The target was a DUF433 domain-containing protein from an unclassified Pseudanabaena.

Target sequence: MTAIQEKSDIIRTERGLTINGTRITLYDLMDYLHAGYPVKLIRNYFFYITDQQFNAAITYIENHRKEVESEYQLVLLESDANRHYWEEINKEKFAQLTKHSPKPENRKAWEKLQVWKARLATEA

Starting nanobody, numbered sequentially rather than by an antibody scheme: QVQLQESGGGLVQAGGSLRLSCAAAGRTISEYHIGWFRQAPGKEREFVGTMPSGDGSTYYADSVKGRFIISRDNAKNTVYLQMNSLKPEDTAVYYCAAHDSSVYPRSQEIYWGQGTQVTVSS

Folding the sequences together gives this model.
């Protein structure tokens, strides 16, 4: 029954708070919000989902900001640890893989968010 | 990396039809979420419609619903935008966009074509 899905626009998966029917977590959106991107530009990055899906995520973040921010900080910590693990284990392979890895624009945004994480930790 | 080239634009009378093509090179188009955008002079680029990677589902901006149809020909590595019942306000440069469906969203990069001009005369 389609009515069931409206109750579950945002669901919890093993990756955390997730837009139902997609691989997009709310923390993926938080990356762009923390980088200072306008919501309209963020909408264009996720053009392949519906307005309902995108707006549900934005509304959830607005209405549950403390919860999402708290979990986002944990996601940032886990992501940093995973990157460190790869760098330590596979230095030569990692260097080779980065030649074929994520686009520079995404890397720069990720690095900017790490700086913000460090600032937030010192202010707490 | 995927390279995209739009074609099929031109001048058409209001009420007419036009089909745009977005040919991909370098990578298989079926691995990408495909979108169509447009930009009129002096305006911001706006979403038109999308065909996410997968089962052929499509979604459209309200301004074009029922008039525009996105389709894909995997054998030709090409996505199409069929534009029917065209209006002067549809006049714009039309761009196709691709987002790699095989990576998580944090690797976000949109690949854009060069655009094709559509002009709808009244």
């Amino acid at each position: 029954m389609t009515a069931i899905q409206e109750k579950s626009d945002i669901i919890r998966t093993e990756r955390g708070l997730t837009i139902n029917g997609t691989r997009i977590t709310l923390y993926d959106l938080m990356d762009y919000l923390h980088a200072g991107y306008p919501v309209k530009l963020i909408r264009n990055y996720f053009f392949y989902i519906t307005d309902q899906q995108f707006n549900a995520a934005i509304t959830y973040i607005e209405n549950h900001r403390k919860e999402v921010e708290s979990e986002y900080q944990l996601v940032l910590l886990e992501s940093d640890a995973n990157r460190h693990y790869w760098e330590e284990i596979n230095k030569e392979k990692f260097a080779q893989l980065t030649k074929h890895s994520p686009k520079p624009e995404n890397r720069k945004a990720w690095e900017k968010l790490q700086v913000w994480k460090a600032r937030l930790a010192t202010e707490a | 990396q995927v390279q995209l080239q739009e074609s099929g634009g031109g001048l058409v009378q209001a009420g007419g039809s036009l089909r745009l093509s977005c040919a991909a090179a370098g990578r298989t188009i079926s691995e990408y979420h495909i979108g169509w955008f447009r930009q009129a002079p002096g305006k911001e680029r706006e979403f038109v419609g999308t065909m996410p990677s997968g089962d052929g589902s499509t979604y459209y901006a309200d301004s074009v619903k029922g008039r525009f149809i996105i389709s894909r020909d995997n054998a030709k590595n090409t996505v199409y935008l069929q534009m029917n019942s065209l209006k002067p306000e549809d006049t714009a440069v039309y761009y196709c966009a691709a987002h790699d469906s095989s990576v998580y969203p944090r690797s976000q990069e949109i690949y854009w074509g060069q655009g094709t001009q559509v002009t709808v005369s009244s």

All structures and effects on binding described here were computed, and none was measured experimentally.

The first design introduced H99Y in CDR3, and the modelled interaction became weaker than that of the starting nanobody, which served as the reference. H99 had rested against target F47 and Y48, whereas the tyrosine variant could not be placed reliably on the target. Tyrosine is longer than histidine and may have been too large for the space beside these aromatic rings. The mutation was discarded.

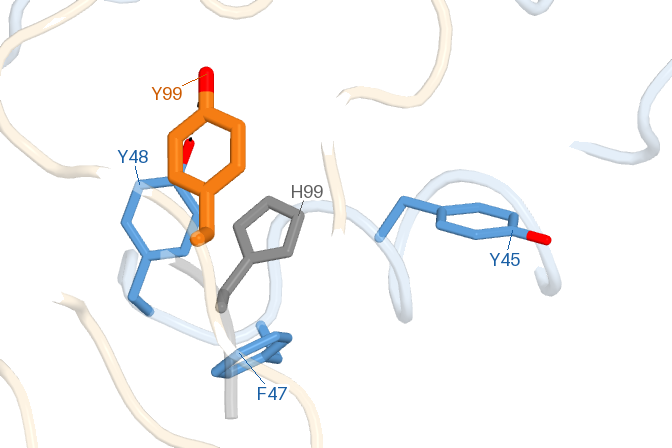
H99Y near target Y45, F47 and Y48, with the old side chain in gray, the new one in orange and target residues in blue. Each close-up shows one of several predicted models, with close polar atoms joined by dashes; the discussion ignores those that don't recur across predictions.

Combining I34V in CDR1 with R106M in CDR3 lowered the predicted affinity. Binder I34 had only grazed target F47, but R106 had formed salt bridges with target D28 and D31, which uncharged methionine cannot do. Losing this charge pairing was a plausible cause, although the variant's binding mode was uncertain and the effects of the two mutations could not be separated. Neither was kept.

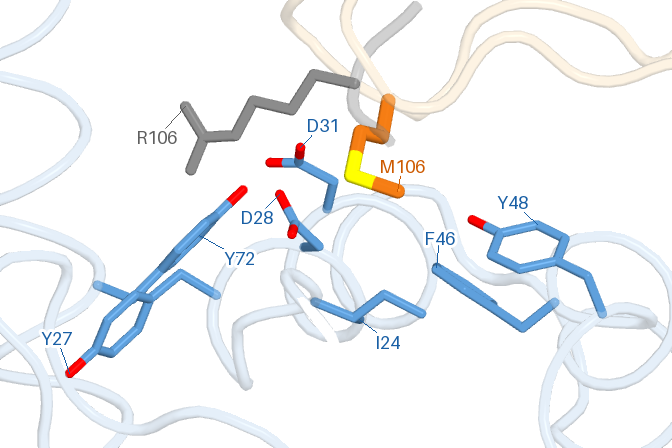
R106M with the surrounding target residues, including I24, D28, D31 and F46.

P105I, also in CDR3, was predicted to be harmful. The proline had nestled against target I24, D28 and F46, and no dependable arrangement of the complex emerged with isoleucine. Both side chains are nonpolar, but proline also restricts the backbone, so it may have held the loop in a shape that suited this surface. The reference was unchanged.

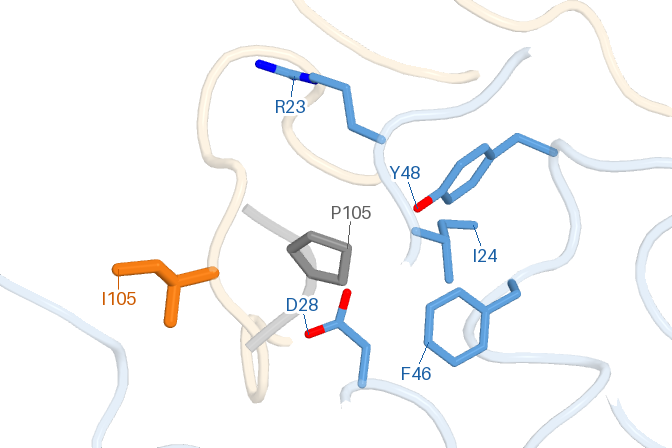
P105I laid onto the earlier design's pose, near target R23, I24, D28, F46 and Y48.

With G35W, in CDR1, the modelled interaction was weaker. Binder G35 had been in marginal contact with target F47, and the tryptophan variant lacked a well-defined position on the target. Having no side chain, glycine probably left room for the target's ring, room that a bulky indole would have filled. Glycine was retained.

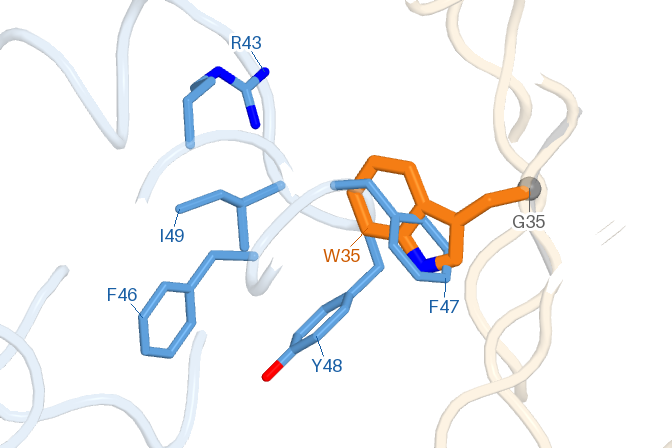
G35W laid onto the earlier design's pose, near target R43, F46, F47, Y48 and I49.

The next design paired I34Y in CDR1 with Y59T in CDR2, a combination expected to hurt binding. In the reference, I34 lay at the fringe of target F47 and Y59 leaned against target T50; the variant's contacts could not be established. Tyrosine might have crowded the domain at position 34, or threonine might have been too short at position 59. This design could not distinguish those explanations, and both mutations were dropped.

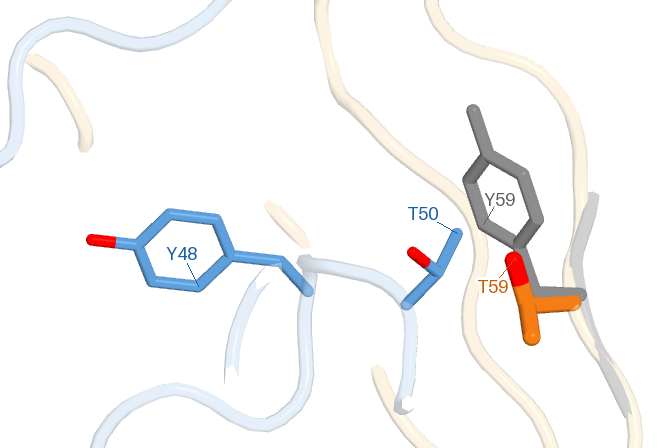
Y59T laid onto the earlier design's pose, beside target Y48 and T50.

Y104I in CDR3 left the predicted affinity essentially unchanged. The tyrosine had lain against target R15 and R23, while isoleucine merely brushed R23. Aromatic rings often associate favorably with arginine, but the neutral result suggested that this contact contributed little in the starting design. The mutation was not adopted.

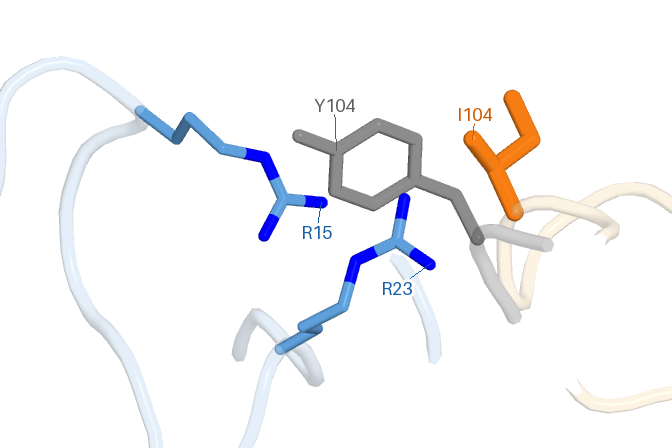
Y104I beside target R15 and R23.

At the neighboring CDR3 position, V103I was predicted to be harmless but offered no advantage. Valine and isoleucine each made only glancing contact with target R23, consistent with a peripheral site where an extra methylene had little to do. The salt bridge between binder R106 and target D28 disappeared without evident cost, suggesting that it was individually dispensable. The starting nanobody remained the reference.

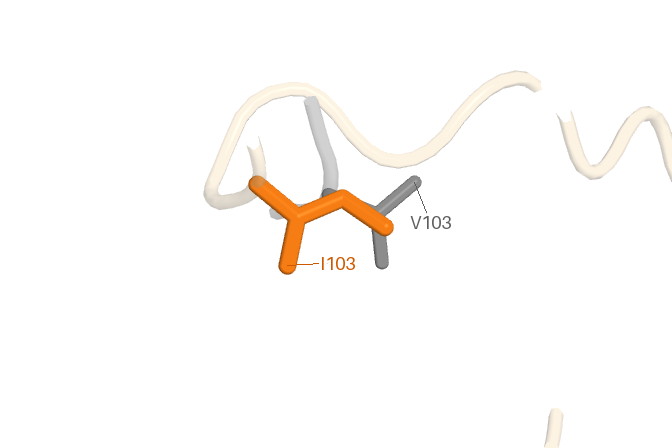
V103I, with no target residue close enough to be drawn.

Introducing P52R in CDR2 together with V103Q in CDR3 strengthened the modelled interaction. Where P52 had scarcely reached target Y48, R52 lay against that residue and hydrogen-bonded to its backbone. Arginine suits such a site because its long chain can cover a ring while its tip donates hydrogen bonds. Q103 gave up the valine's light contact with target R23 and made no persistent contact of its own. Elsewhere, binder Y59 gained a hydrogen bond to the backbone of target D51, and binder A97 loosened its contact with target F47. The contacts pointed toward R52, although the gain could be assigned only to the pair. Both mutations entered the new reference.

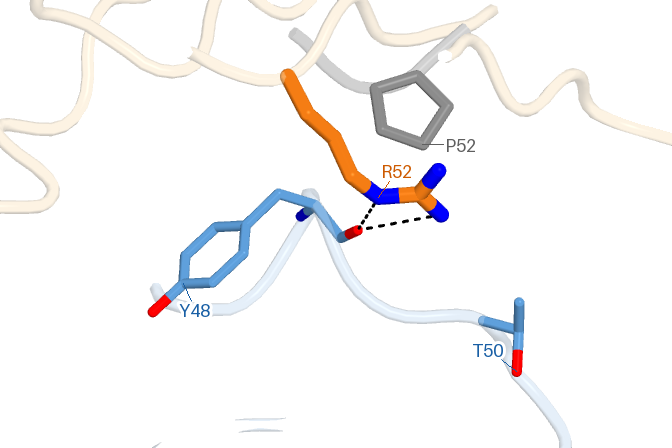
P52R beside target Y48 and T50.

A design carrying A98P and Y104W, both in CDR3, had a much lower predicted affinity. Neither original residue consistently touched the target in this reference, and the variant could not be positioned with confidence, so the contacts did not explain the loss. Proline removes a backbone hydrogen-bond donor and might have distorted the base of the loop; alternatively, tryptophan might have been difficult to accommodate. Neither mutation was carried forward.

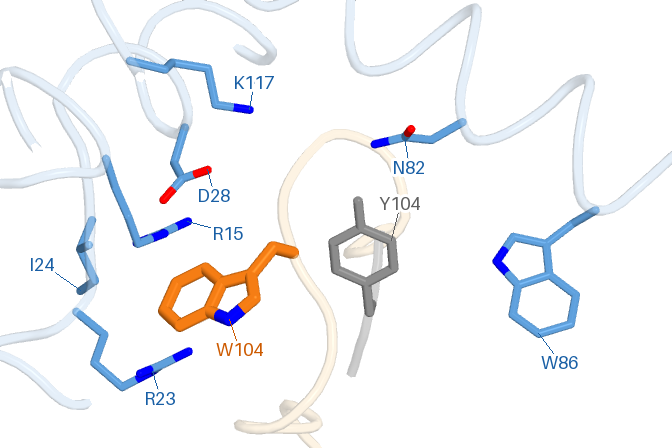
Y104W with nearby target residues, including R15, R23, I24 and D28.

A97I, at the base of CDR3, greatly weakened the modelled interaction. The alanine had been only lightly in touch with target F47, and isoleucine left the placement of the nanobody unresolved. As with G35W, enlarging a small residue beside this ring was unfavorable, which suggested that the space there was already closely fitted. Alanine was kept.

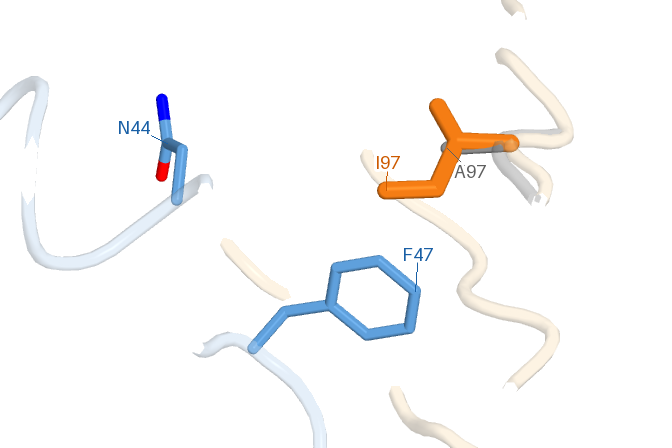
A97I laid onto the earlier design's pose, near target N44 and F47.

R52N in CDR2 was expected to hurt binding severely. The arginine had provided both side-chain contact and a hydrogen bond to the backbone of target Y48, whereas the asparagine variant yielded no trustworthy complex. Asparagine can donate hydrogen bonds but, like the original proline, it probably lacked the necessary reach. The loss of positive charge may also have mattered. This single mutation supported an important role for R52, which stayed in the reference.

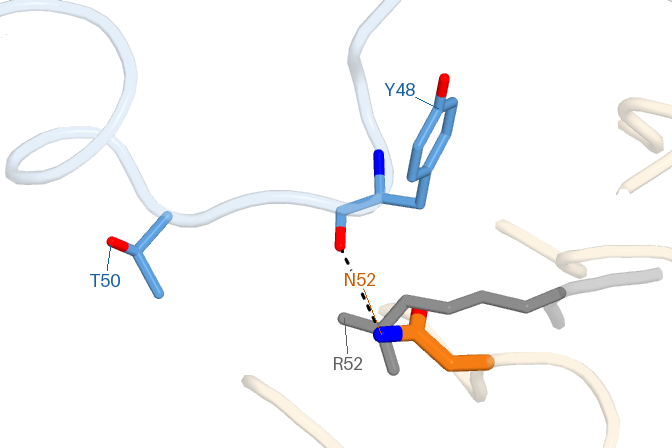
R52N beside target Y48 and T50.

With S107D in CDR3, the predicted affinity was much higher. Neither serine nor aspartate made a lasting contact with the target, so no direct interaction accounted for the gain. The nanobody did shift on the target, however: binder A97 regained its contact with target F47, and binder H99 settled against target Y45 and hydrogen-bonded to its backbone. Aspartate may have favored a different loop conformation or a longer-range attraction to target lysines, but both explanations were speculative. This design became the reference.

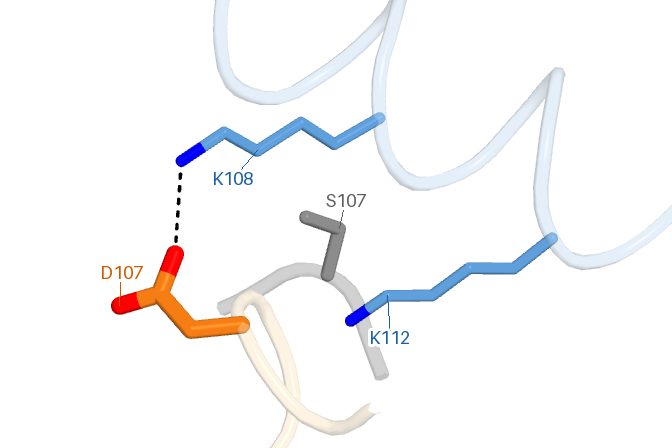
S107D near target K108 and K112, with the old binder laid onto the new pose.

Y59T in CDR2, now tested alone, was predicted to be harmful. In this reference the tyrosine lay against target T50 and hydrogen-bonded to both the backbone and the side chain of target D51. Threonine maintained none of these contacts, presumably because its hydroxyl sits too close to the binder's backbone to span the gap. The binding mode shifted, and a contact gained between binder P105 and target F46 did not compensate. Y59 was preserved.

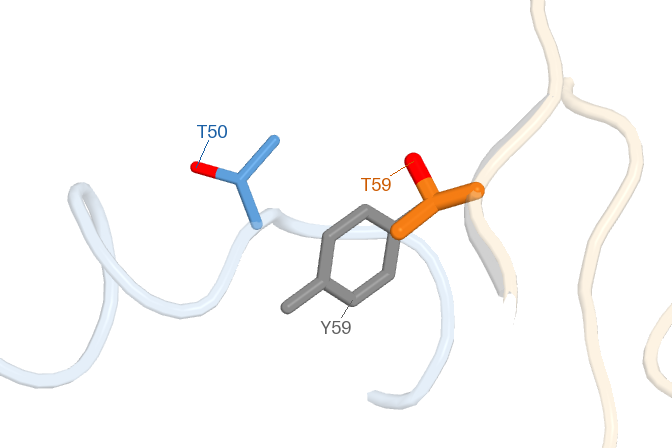
Y59T near target T50, with the old binder laid onto the new pose.

H99V in CDR3 made the modelled interaction stronger. Valine kept the histidine's contacts with target F47 and Y48 but gave up its contact and hydrogen bond with target Y45. Binder Q108 took over that role, bonding to the Y45 backbone and fitting against target Y45 and F46. A compact nonpolar residue may have suited the aromatic surface while making room for the glutamine. This reading agreed with the earlier loss on enlarging position 99 to tyrosine, although that was tested in a different background. The valine design became the reference.

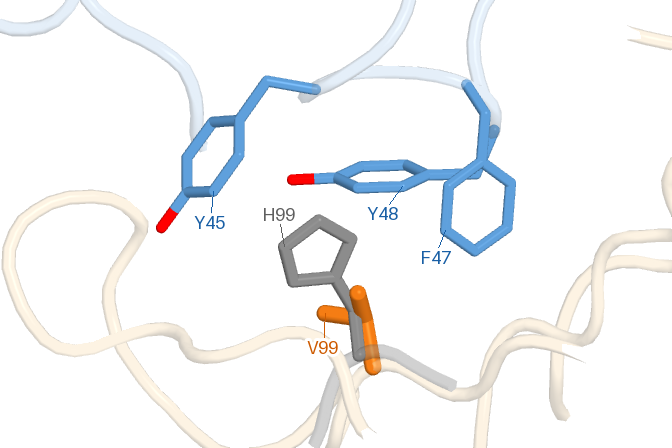
H99V beside target Y45, F47 and Y48.

Q108Y in CDR3 lowered the predicted affinity. The glutamine had contacted target Y45, F46 and Y48, with hydrogen bonds to Y45 and Y48. Tyrosine still lay against Y45 and F46, and its backbone bonded to target K112, but the original hydrogen bonds were lost, as was the contact between binder V99 and target Y48. A rigid ring apparently could not replace a flexible amide that both donates and accepts hydrogen bonds. The mutation was rejected.

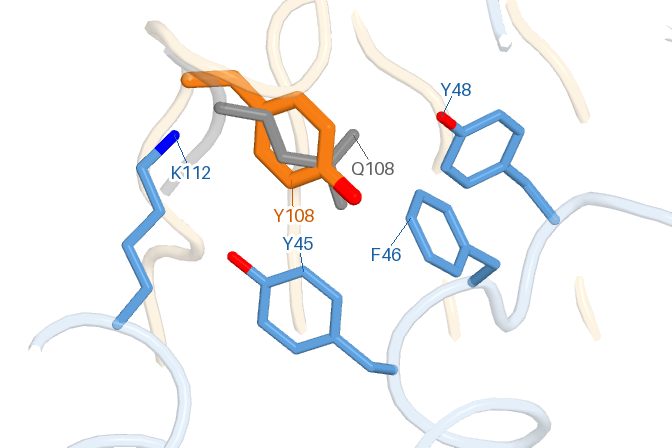
Q108Y near target Y45, F46, Y48 and K112, with the old binder laid onto the new pose.

The best design overall therefore carried P52R, H99V, V103Q and S107D. Its predicted affinity was much higher than that of the starting nanobody, and its interface was modelled with confidence.

Final sequence: QVQLQESGGGLVQAGGSLRLSCAAAGRTISEYHIGWFRQAPGKEREFVGTMRSGDGSTYYADSVKGRFIISRDNAKNTVYLQMNSLKPEDTAVYYCAAVDSSQYPRDQEIYWGQGTQVTVSS

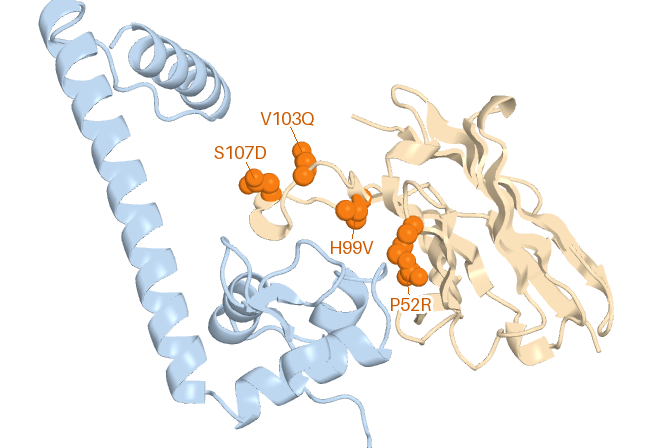
The final complex, with the target in pale blue, the binder in pale orange and side chains that differ from the start as orange spheres.

Taken together, the predictions favored a binder closely fitted to the target's aromatic loop at F47 and Y48. Binder H33, F37, F47, T50, A97, V99 and I110 lined this region, and the preferred side chains were small at positions 35 and 97 and compact and nonpolar at 99. Polar residues with sufficient reach were favored around it: binder R52 for the backbone of target Y48, Y59 for target T50 and D51, and Q108 for target Y45 and Y48. Proline was preferred at binder position 105, against target I24, D28 and F46, and aspartate at 107 despite its lack of direct contact. A salt bridge from binder E44 to target K40 and backbone hydrogen bonds from binder S101 and S102 to target R23 also featured in the final model, but were not tested by mutation. Binder positions 103 and 104 tolerated isoleucine in the starting background. The predictions argued against adding bulk beside target F47, shortening binder residues 52 or 59, and exchanging the amide of binder Q108 for an aromatic ring.